# An antibody Fv against the transcriptional activator HxlR

A methionine, followed in its loop by two prolines, was the most distinctive residue of this site on HxlR, a helix-turn-helix transcriptional activator from Cyanophyceae. Nearby helices presented a phenylalanine and an isoleucine among charged side chains.

Target sequence: MVRGEKDSDCPVESAVKVLSGKWKILILWELRETPKRFAELRRGVTGITEKMLIQQLKELEKDRIIHRKDFHEMPPKVEYSLTERGRKLKPVFDALWKWGREQIQESS

Starting Fv: VH: QITLKESGPTLVKPTQTLTLTCTVSGFSLTDFAVNWIRQPPGKALEWLGVILPDGRKYYNAAFMSRLTITKDNSKNQVVLTMNNMDPVDTATYYCARQSVDTDYAPFDYWGQGTLVTVSS VL: DIQMTQSPSSLSASVGDRVTITCKASQDVEEGLAWYQQKPGKAPKLLIYDATRRQTGVPDRFSGSGYGTDFTFTISSLQPEDIATYFCQQLDSGPYTFGQGTKLEIK

Co-folded model of the target and the binder:
Amino acid sequence: MVRGEKDSDCPVESAVKVLSGKWKILILWELRETPKRFAELRRGVTGITEKMLIQQLKELEKDRIIHRKDFHEMPPKVEYSLTERGRKLKPVFDALWKWGREQIQESS
Amino acid sequence: QITLKESGPTLVKPTQTLTLTCTVSGFSLTDFAVNWIRQPPGKALEWLGVILPDGRKYYNAAFMSRLTITKDNSKNQVVLTMNNMDPVDTATYYCARQSVDTDYAPFDYWGQGTLVTVSS
Amino acid sequence: DIQMTQSPSSLSASVGDRVTITCKASQDVEEGLAWYQQKPGKAPKLLIYDATRRQTGVPDRFSGSGYGTDFTFTISSLQPEDIATYFCQQLDSGPYTFGQGTKLEIK
Repeated sequence: MVRGEKDSDCPVESAVKVLSGKWKILILWELRETPKRFAELRRGVTGITEKMLIQQLKELEKDRIIHRKDFHEMPPKVEYSLTERGRKLKPVFDALWKWGREQIQESS
Repeated sequence: QITLKESGPTLVKPTQTLTLTCTVSGFSLTDFAVNWIRQPPGKALEWLGVILPDGRKYYNAAFMSRLTITKDNSKNQVVLTMNNMDPVDTATYYCARQSVDTDYAPFDYWGQGTLVTVSS
Repeated sequence: DIQMTQSPSSLSASVGDRVTITCKASQDVEEGLAWYQQKPGKAPKLLIYDATRRQTGVPDRFSGSGYGTDFTFTISSLQPEDIATYFCQQLDSGPYTFGQGTKLEIK
């Protein structure tokens, strides 16, 4: 019995699996420098609904890209930040930003 | 459909213990906080306390010595217990839902309230 | 505790009038402020949250503004069904505290 298993995938495919959808990259961009409260993220990710932001944050936390810090206070307060794994995506954010800026300049 | 409904006695004698039950539907007590609030006749609302999805509880210091909030997630019930009732505790009592996923989350759904009269 | 002071305590206005109610917090609450409508014998209904955001299903004539300590609630064109008491709530610090309310009547 012969069994072949591809041990390596395209690295781009792995990144896409984690970053899929329109919103996750934009959320991580907002978290690139400092931790943020929920309202700060909602304001920074233009056009996202609260329901969508909550869902996206839960997925990113499940994938261990972000930390959700609970301050154990009343009123309940939480803060989001990049994990060590999430911080390794910063070059990807930077590349997207640079490419995007070039596209905007060409359009103007 | 999201609902909350307060139930329990409407008349309590001074020194007795009040027990009110908030029965919720359309959401899980493991996902949302439930607050207790009261409104004395003709006066401002007073926040009594909250129970969080994970079971943590916080009370208004003015009532803390007499107040207990518990819940049963499987029965969709939150229970307020308030000891040593006095005529000044006469009020309409409400339970209200609050999200724990956002900052400054308001009380987005309220029960209809139940009037509790404390008199001999 | 953060004291919420609401002004005026009562107000009489005509259908179609612009109505303004203010709420002042004794400490900075950022945008942690909500406005509620309470009709006689009924539970409060959420109108405005985060100081300025309209809750789903709330008519466009209701709006809120402010940040920090000074907040304003506005009804742009008063309707007969708007007879109610209106009050603010701060959501920045425990214990949560409420304004004393503004009783709104139609002339």

All structures and binding effects described here were inferred by computation rather than observed. Binder residues are marked HC (heavy chain) or LC (light chain) and numbered sequentially along each chain; unmarked residues belong to the target.

In the starting model, HC Trp47, HC Tyr58 and LC Tyr96 gathered around Met74, while CDR-H3 reached Arg37, Phe38, Ala39, Ile54 and Arg68.

## Design 1: HC aspartate 103 to glutamine, LC tyrosine 49 to arginine

This variant was predicted to engage the target about as strongly as the starting design. In CDR-H3, HC Gln103 still lay against Arg37 but lacked the aspartate's salt bridge to it and its hydrogen bonds to the Phe38 and Ala39 backbone. In the framework, LC Arg49 gained a salt bridge to Glu50, possibly offsetting the loss.

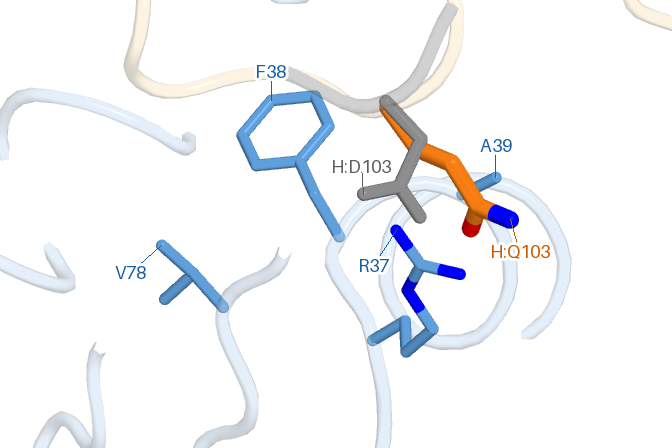
HC aspartate 103 to glutamine, with the old side chain gray, the new one orange, and target Arg37, Phe38, Ala39 and Val78 blue. These views use one predicted model apiece and draw its polar contacts as dashes; the text follows the consensus of the predictions, so the two can differ.

## Design 2: HC glycine 55 to aspartate, tyrosine 58 to phenylalanine and threonine 102 to isoleucine; LC arginine 53 to isoleucine

If tested, this combination would be expected to come out level with the start. HC Ile102 extended the threonine's contact with Phe38 to Glu50 and Ile54. HC Phe58 stayed against Met74 but, lacking a hydroxyl, lost its hydrogen bond to the His72 backbone, which HC Arg56 now bonded. LC Ile53 only grazed Arg42, and HC Asp55 made no lasting contact.

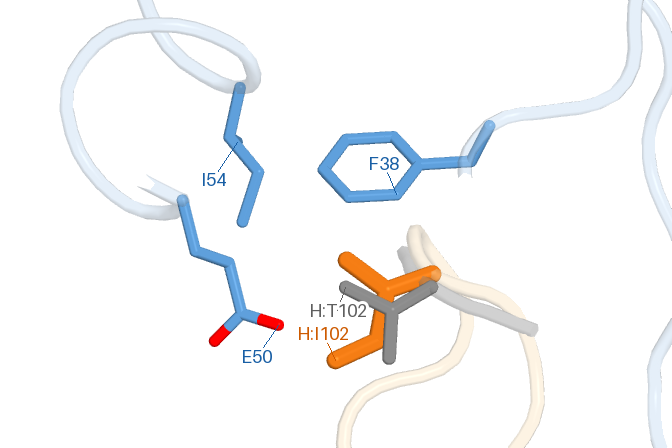
HC threonine 102 to isoleucine, with target Phe38, Glu50 and Ile54.

## Design 3: HC leucine 52 to isoleucine

Modelled binding after this substitution was on par with the start. Moving the branch of this CDR-H2 side chain removed its contact with Pro76, which suggested that the contact contributed little.

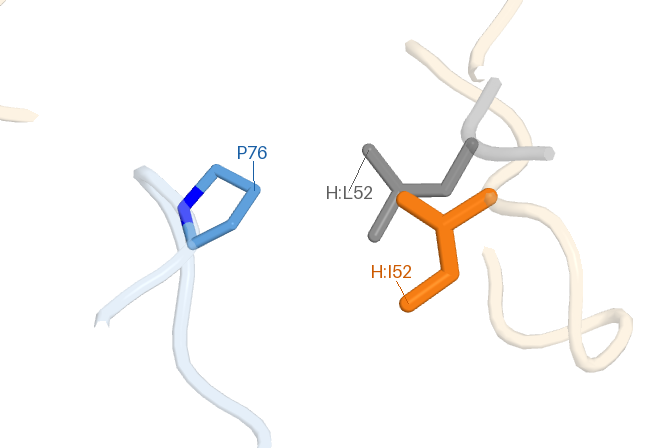
HC leucine 52 to isoleucine, with target Pro76.

## Design 4: HC tyrosine 58 to arginine and threonine 102 to serine; LC arginine 53 to threonine and tyrosine 96 to aspartate

Against the start, the prediction was far worse. No reliable complex emerged, so the new contacts were unknown. Both tyrosines had flanked Met74, and charged replacements plausibly suited its nonpolar side chain poorly, although neither was tried alone.

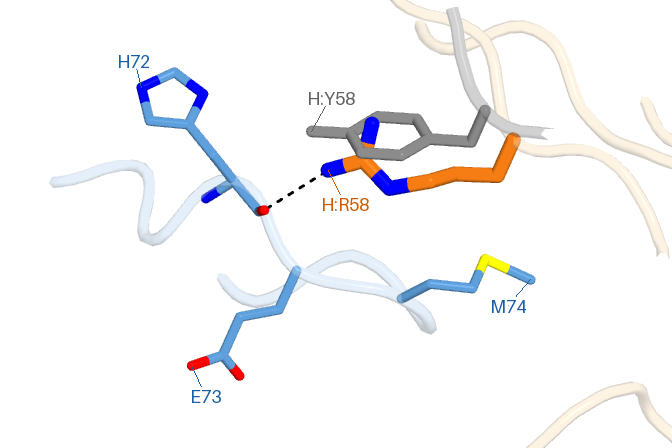
HC tyrosine 58 to arginine, with target His72, Glu73 and Met74.

## Design 5: LC arginine 53 to threonine and leucine 91 to asparagine

This variant was computed to hold the target about as firmly as the start did. In CDR-L2, LC Thr53 removed a positive charge beside Arg42 but also gave up packing against it, perhaps an even trade. In CDR-L3, LC Asn91 merely brushed Pro75, as the leucine had.

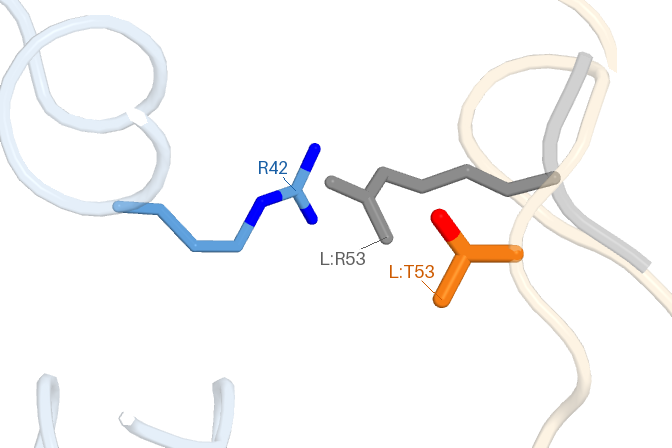
LC arginine 53 to threonine, with target Arg42.

## Design 6: HC tyrosine 58 to threonine; LC tyrosine 49 to phenylalanine, arginine 53 to proline and leucine 91 to isoleucine

In a test, this design would be expected to fall behind the start. It could not be placed on the target with confidence. HC Thr58 was probably too short to reach His72 and Met74 as the tyrosine had, and proline may have strained CDR-L2, but the causes could not be separated.

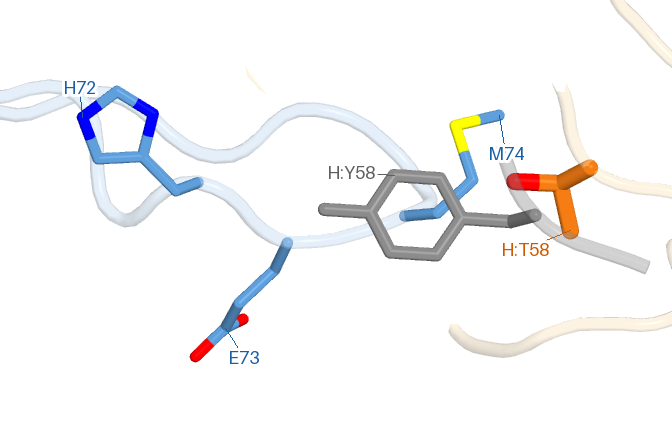
HC tyrosine 58 to threonine, with target His72, Glu73 and Met74.

## Design 7: LC leucine 91 to valine and serine 93 to valine

Predicted binding after these substitutions roughly matched the start. Both CDR-L3 positions skimmed Pro75 before and after, so the valines apparently found little surface to bury.

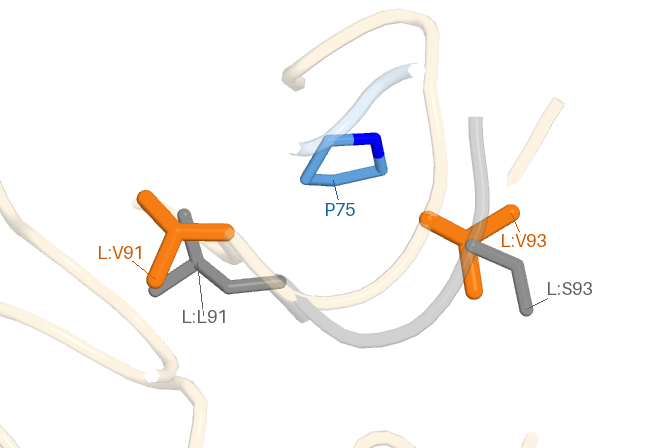
LC leucine 91 to valine and serine 93 to valine, with target Pro75.

## Design 8: HC tyrosine 58 to glutamine and aspartate 103 to phenylalanine

Compared with the start, the computed result was far worse, with no dependable binding geometry. The pair removed both a ring beside Met74 and the carboxylate that held Arg37 and the adjoining backbone. Design 1 had tolerated losing that carboxylate, though with a smaller, polar replacement and a new salt bridge elsewhere.

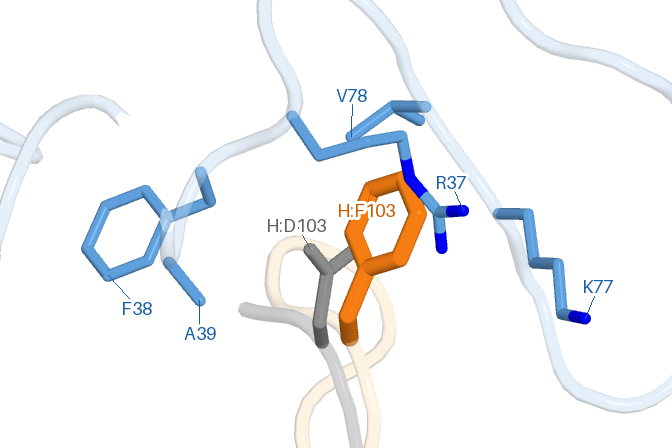
HC aspartate 103 to phenylalanine, laid onto the earlier design's pose, with target Arg37, Phe38, Ala39, Lys77 and Val78.

## Design 9: HC phenylalanine 32 to tyrosine and threonine 102 to isoleucine

This variant was predicted to engage the target more strongly than the start. HC Ile102 kept Phe38 and added Glu50 and Ile54, a plausible fit of a larger nonpolar side chain to the helices. HC Tyr32, in CDR-H1, made no stable contact. The same isoleucine contacts had brought no net gain in design 2, so credit remained uncertain. Both substitutions were carried forward in the best design so far.

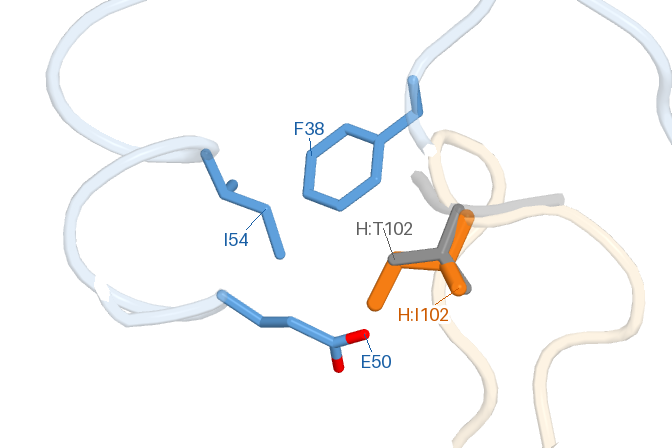
HC threonine 102 to isoleucine, with target Phe38, Glu50 and Ile54.

## Design 10: HC aspartate 31 to glutamate and valine 100 to isoleucine; LC aspartate 92 to histidine and serine 93 to alanine

If tested, this set would be expected to draw level with design 9. HC Glu31 lost the salt bridge to Lys58, and HC Ile100 left Pro76 while keeping its backbone hydrogen bond to Arg68. New packing of HC Asp101 against Ile54 may have compensated. Both LC positions stayed at the fringe of Pro75.

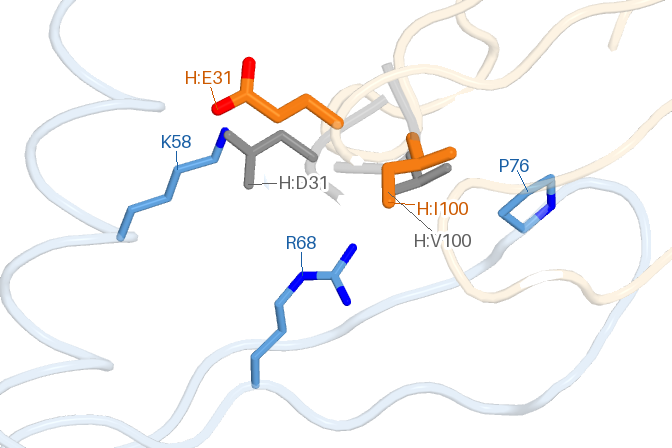
HC valine 100 to isoleucine and aspartate 31 to glutamate, with target Lys58, Arg68 and Pro76.

## Design 11: HC aspartate 31 to glutamate

Computed binding after this substitution alone was comparable to that of design 9. Either acid formed a salt bridge with Lys58, so the extra methylene seemed to matter little.

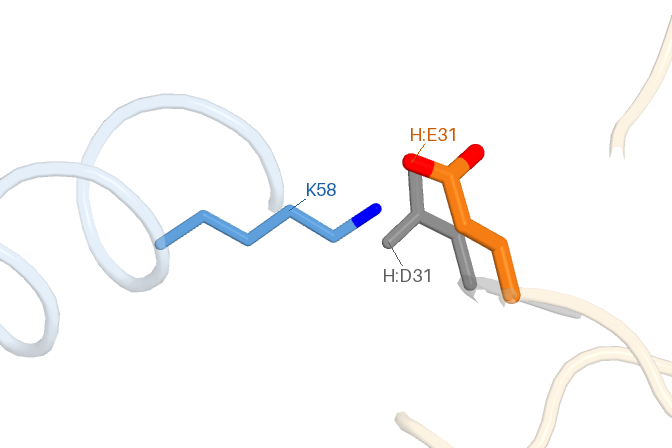
HC aspartate 31 to glutamate, with target Lys58.

## Design 12: HC valine 100 to isoleucine, LC arginine 53 to isoleucine

Set against design 9, the prediction was worse. HC Ile100 again left Pro76 and LC Ile53 largely withdrew from Arg42, although HC Asp101 gained contacts with Ile54, Lys58 and Tyr80. Each substitution had appeared in a neutral combination, and the contacts did not clearly explain the decline.

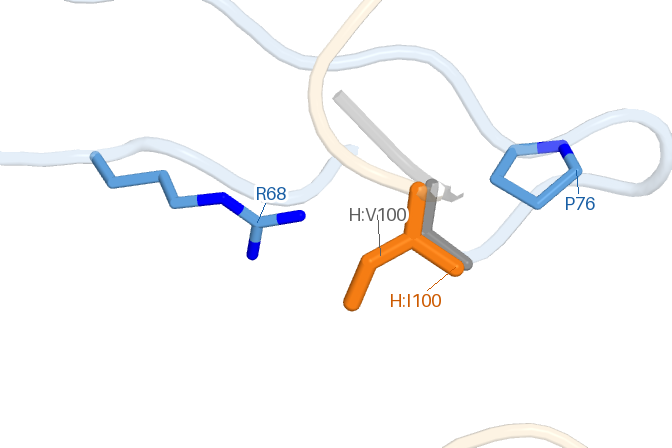
HC valine 100 to isoleucine, with target Arg68 and Pro76.

## Design 13: HC aspartate 101 to valine, LC tyrosine 96 to asparagine

This variant was predicted to engage the target far less strongly than design 9. HC Val101 met Ile54 and Tyr80 but forfeited the salt bridge to Arg68, which also lost its hydrogen bond to the HC Val100 backbone. LC Asn96 lost Met74 and scarcely reached Pro75. Either substitution could have outweighed the hydrogen bonds gained elsewhere.

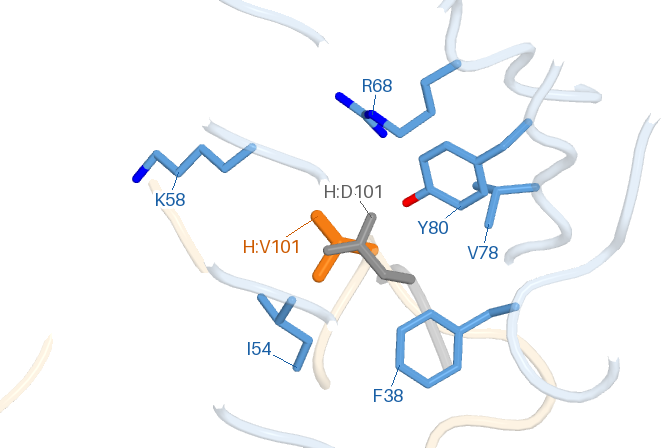
HC aspartate 101 to valine, with target residues including Ile54, Arg68 and Tyr80.

## Design 14: LC arginine 53 to histidine and glycine 94 to leucine

On testing, this pair would be expected to trail design 9 by a wide margin. LC His53 still rested against Arg42. LC Leu94 pressed onto Met74 and Pro75, while HC Trp47 lost Met74 and HC Arg56 lost its salt bridge to Asp70. Bulk in place of glycine may have crowded the pocket around the methionine.

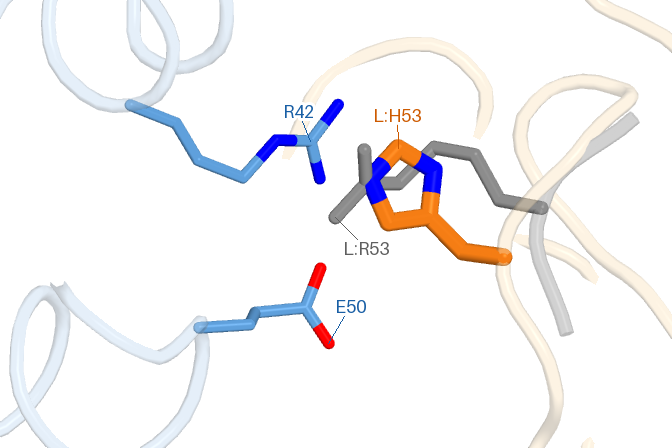
LC arginine 53 to histidine, with target Arg42 and Glu50.

## Design 15: HC serine 99 to histidine

Predicted binding after this substitution was better than that of design 9. The CDR-H3 serine had made no persistent contact, whereas the larger histidine lay against Ile54, probably covering more nonpolar surface. HC Asp101 gained Val78, while HC Ile102 ceded Ile54 and HC Val100 lost its bond to Arg68. The histidine, solely responsible for the change, was carried forward.

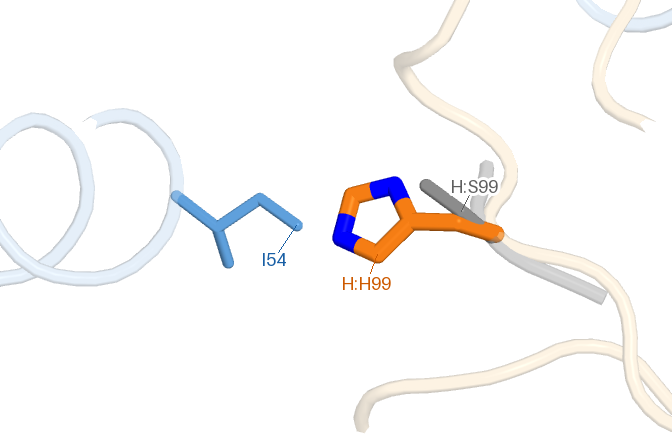
HC serine 99 to histidine, with target Ile54.

## Design 16: HC aspartate 31 to glutamate, leucine 52 to valine and arginine 56 to isoleucine; LC glutamate 31 to tyrosine

Relative to design 15, the computed result was better. In CDR-H2, HC Ile56 kept the packing against His72 without the arginine's hydrogen bond or its salt bridge to Asp70. HC Tyr58 gained a hydrogen bond to the His72 backbone and contact with Glu73, suggesting a closer fit to the loop. HC Glu31 retained Lys58, while HC Val52 and LC Tyr31 made only glancing contacts. None could be credited individually, and all four were kept.

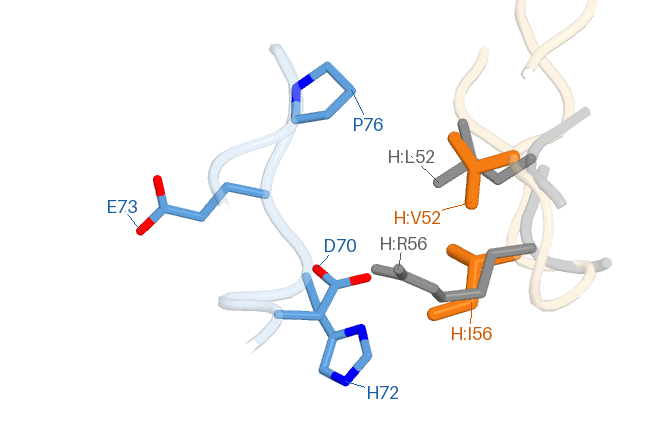
HC arginine 56 to isoleucine and leucine 52 to valine, with target Asp70, His72, Glu73 and Pro76.

## Design 17: HC isoleucine 102 to valine, LC arginine 53 to phenylalanine

This variant was modelled as binding far more weakly than design 16. Yet HC Val102 kept Phe38 and Glu50 and added Ile54, and LC Phe53 replaced a like-charge encounter with packing against Arg42 and Arg43. The contacts did not account for the loss.

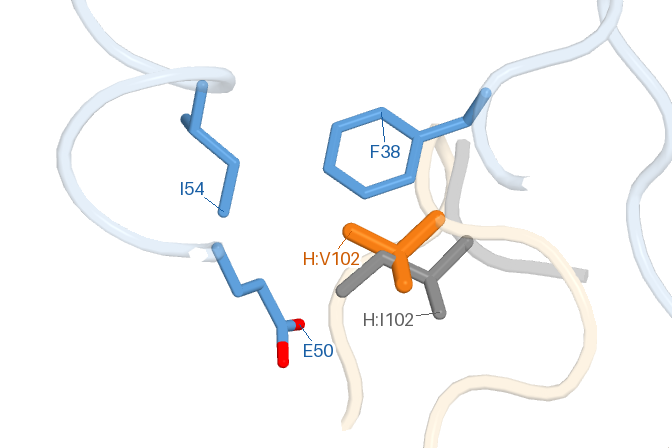
HC isoleucine 102 to valine, with target Phe38, Glu50 and Ile54.

## Design 18: LC arginine 53 to glutamate and aspartate 92 to leucine

If tested, this pair would be expected to come out behind design 16. Despite its complementary charge, LC Glu53 formed no salt bridge with Arg42, which was already paired with LC Asp50 in design 16. LC Leu92 remained marginal to Pro75. Neither change offered a clear cause.

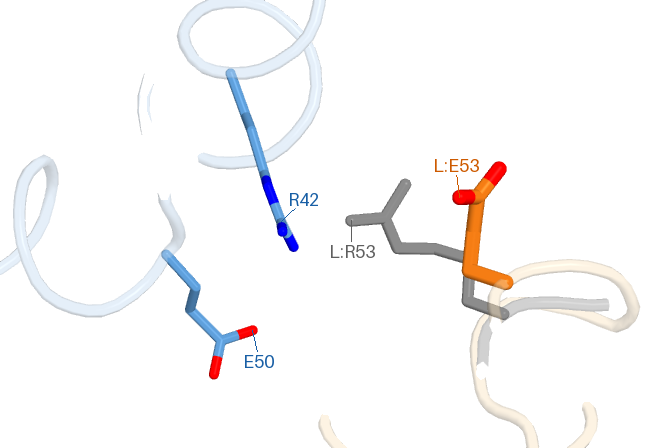
LC arginine 53 to glutamate, with target Arg42 and Glu50.

## What HxlR asked of a binder

Design 16 was the best overall, predicted to bind far better than the start through a confidently modelled interface. Its new residues were HC Glu31, HC Tyr32, HC Val52, HC Ile56, HC His99, HC Ile102 and LC Tyr31.

Final Fv: VH: QITLKESGPTLVKPTQTLTLTCTVSGFSLTEYAVNWIRQPPGKALEWLGVIVPDGIKYYNAAFMSRLTITKDNSKNQVVLTMNNMDPVDTATYYCARQHVDIDYAPFDYWGQGTLVTVSS VL: DIQMTQSPSSLSASVGDRVTITCKASQDVEYGLAWYQQKPGKAPKLLIYDATRRQTGVPDRFSGSGYGTDFTFTISSLQPEDIATYFCQQLDSGPYTFGQGTKLEIK

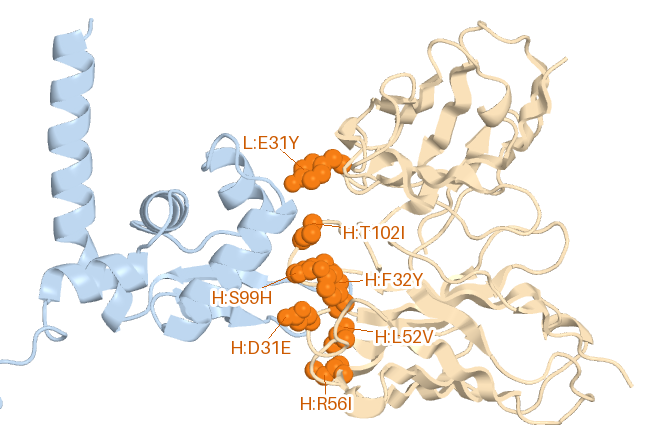
The final complex, with the target pale blue, the binder pale orange and side chains differing from the start as orange spheres.

The predictions favored an aromatic enclosure for Met74, built from HC Trp47, HC Tyr58 and LC Tyr96. They also favored packing against the helices, with HC His99 on Ile54 and, less certainly, HC Ile102 on Phe38 and Glu50. Acids met the surrounding basic residues: HC Glu31 paired with Lys58, HC Asp101 with Arg68, HC Asp103 with Arg37 and LC Asp50 with Arg42.

The predictions argued against nonaromatic replacements for HC Tyr58 or LC Tyr96 and against bulk at LC Gly94, although each was tried only alongside other substitutions. Changes at LC positions 91 to 93 brought no predicted gain, and neither did any design that replaced LC Arg53, however unfavorable its charge looked beside Arg42.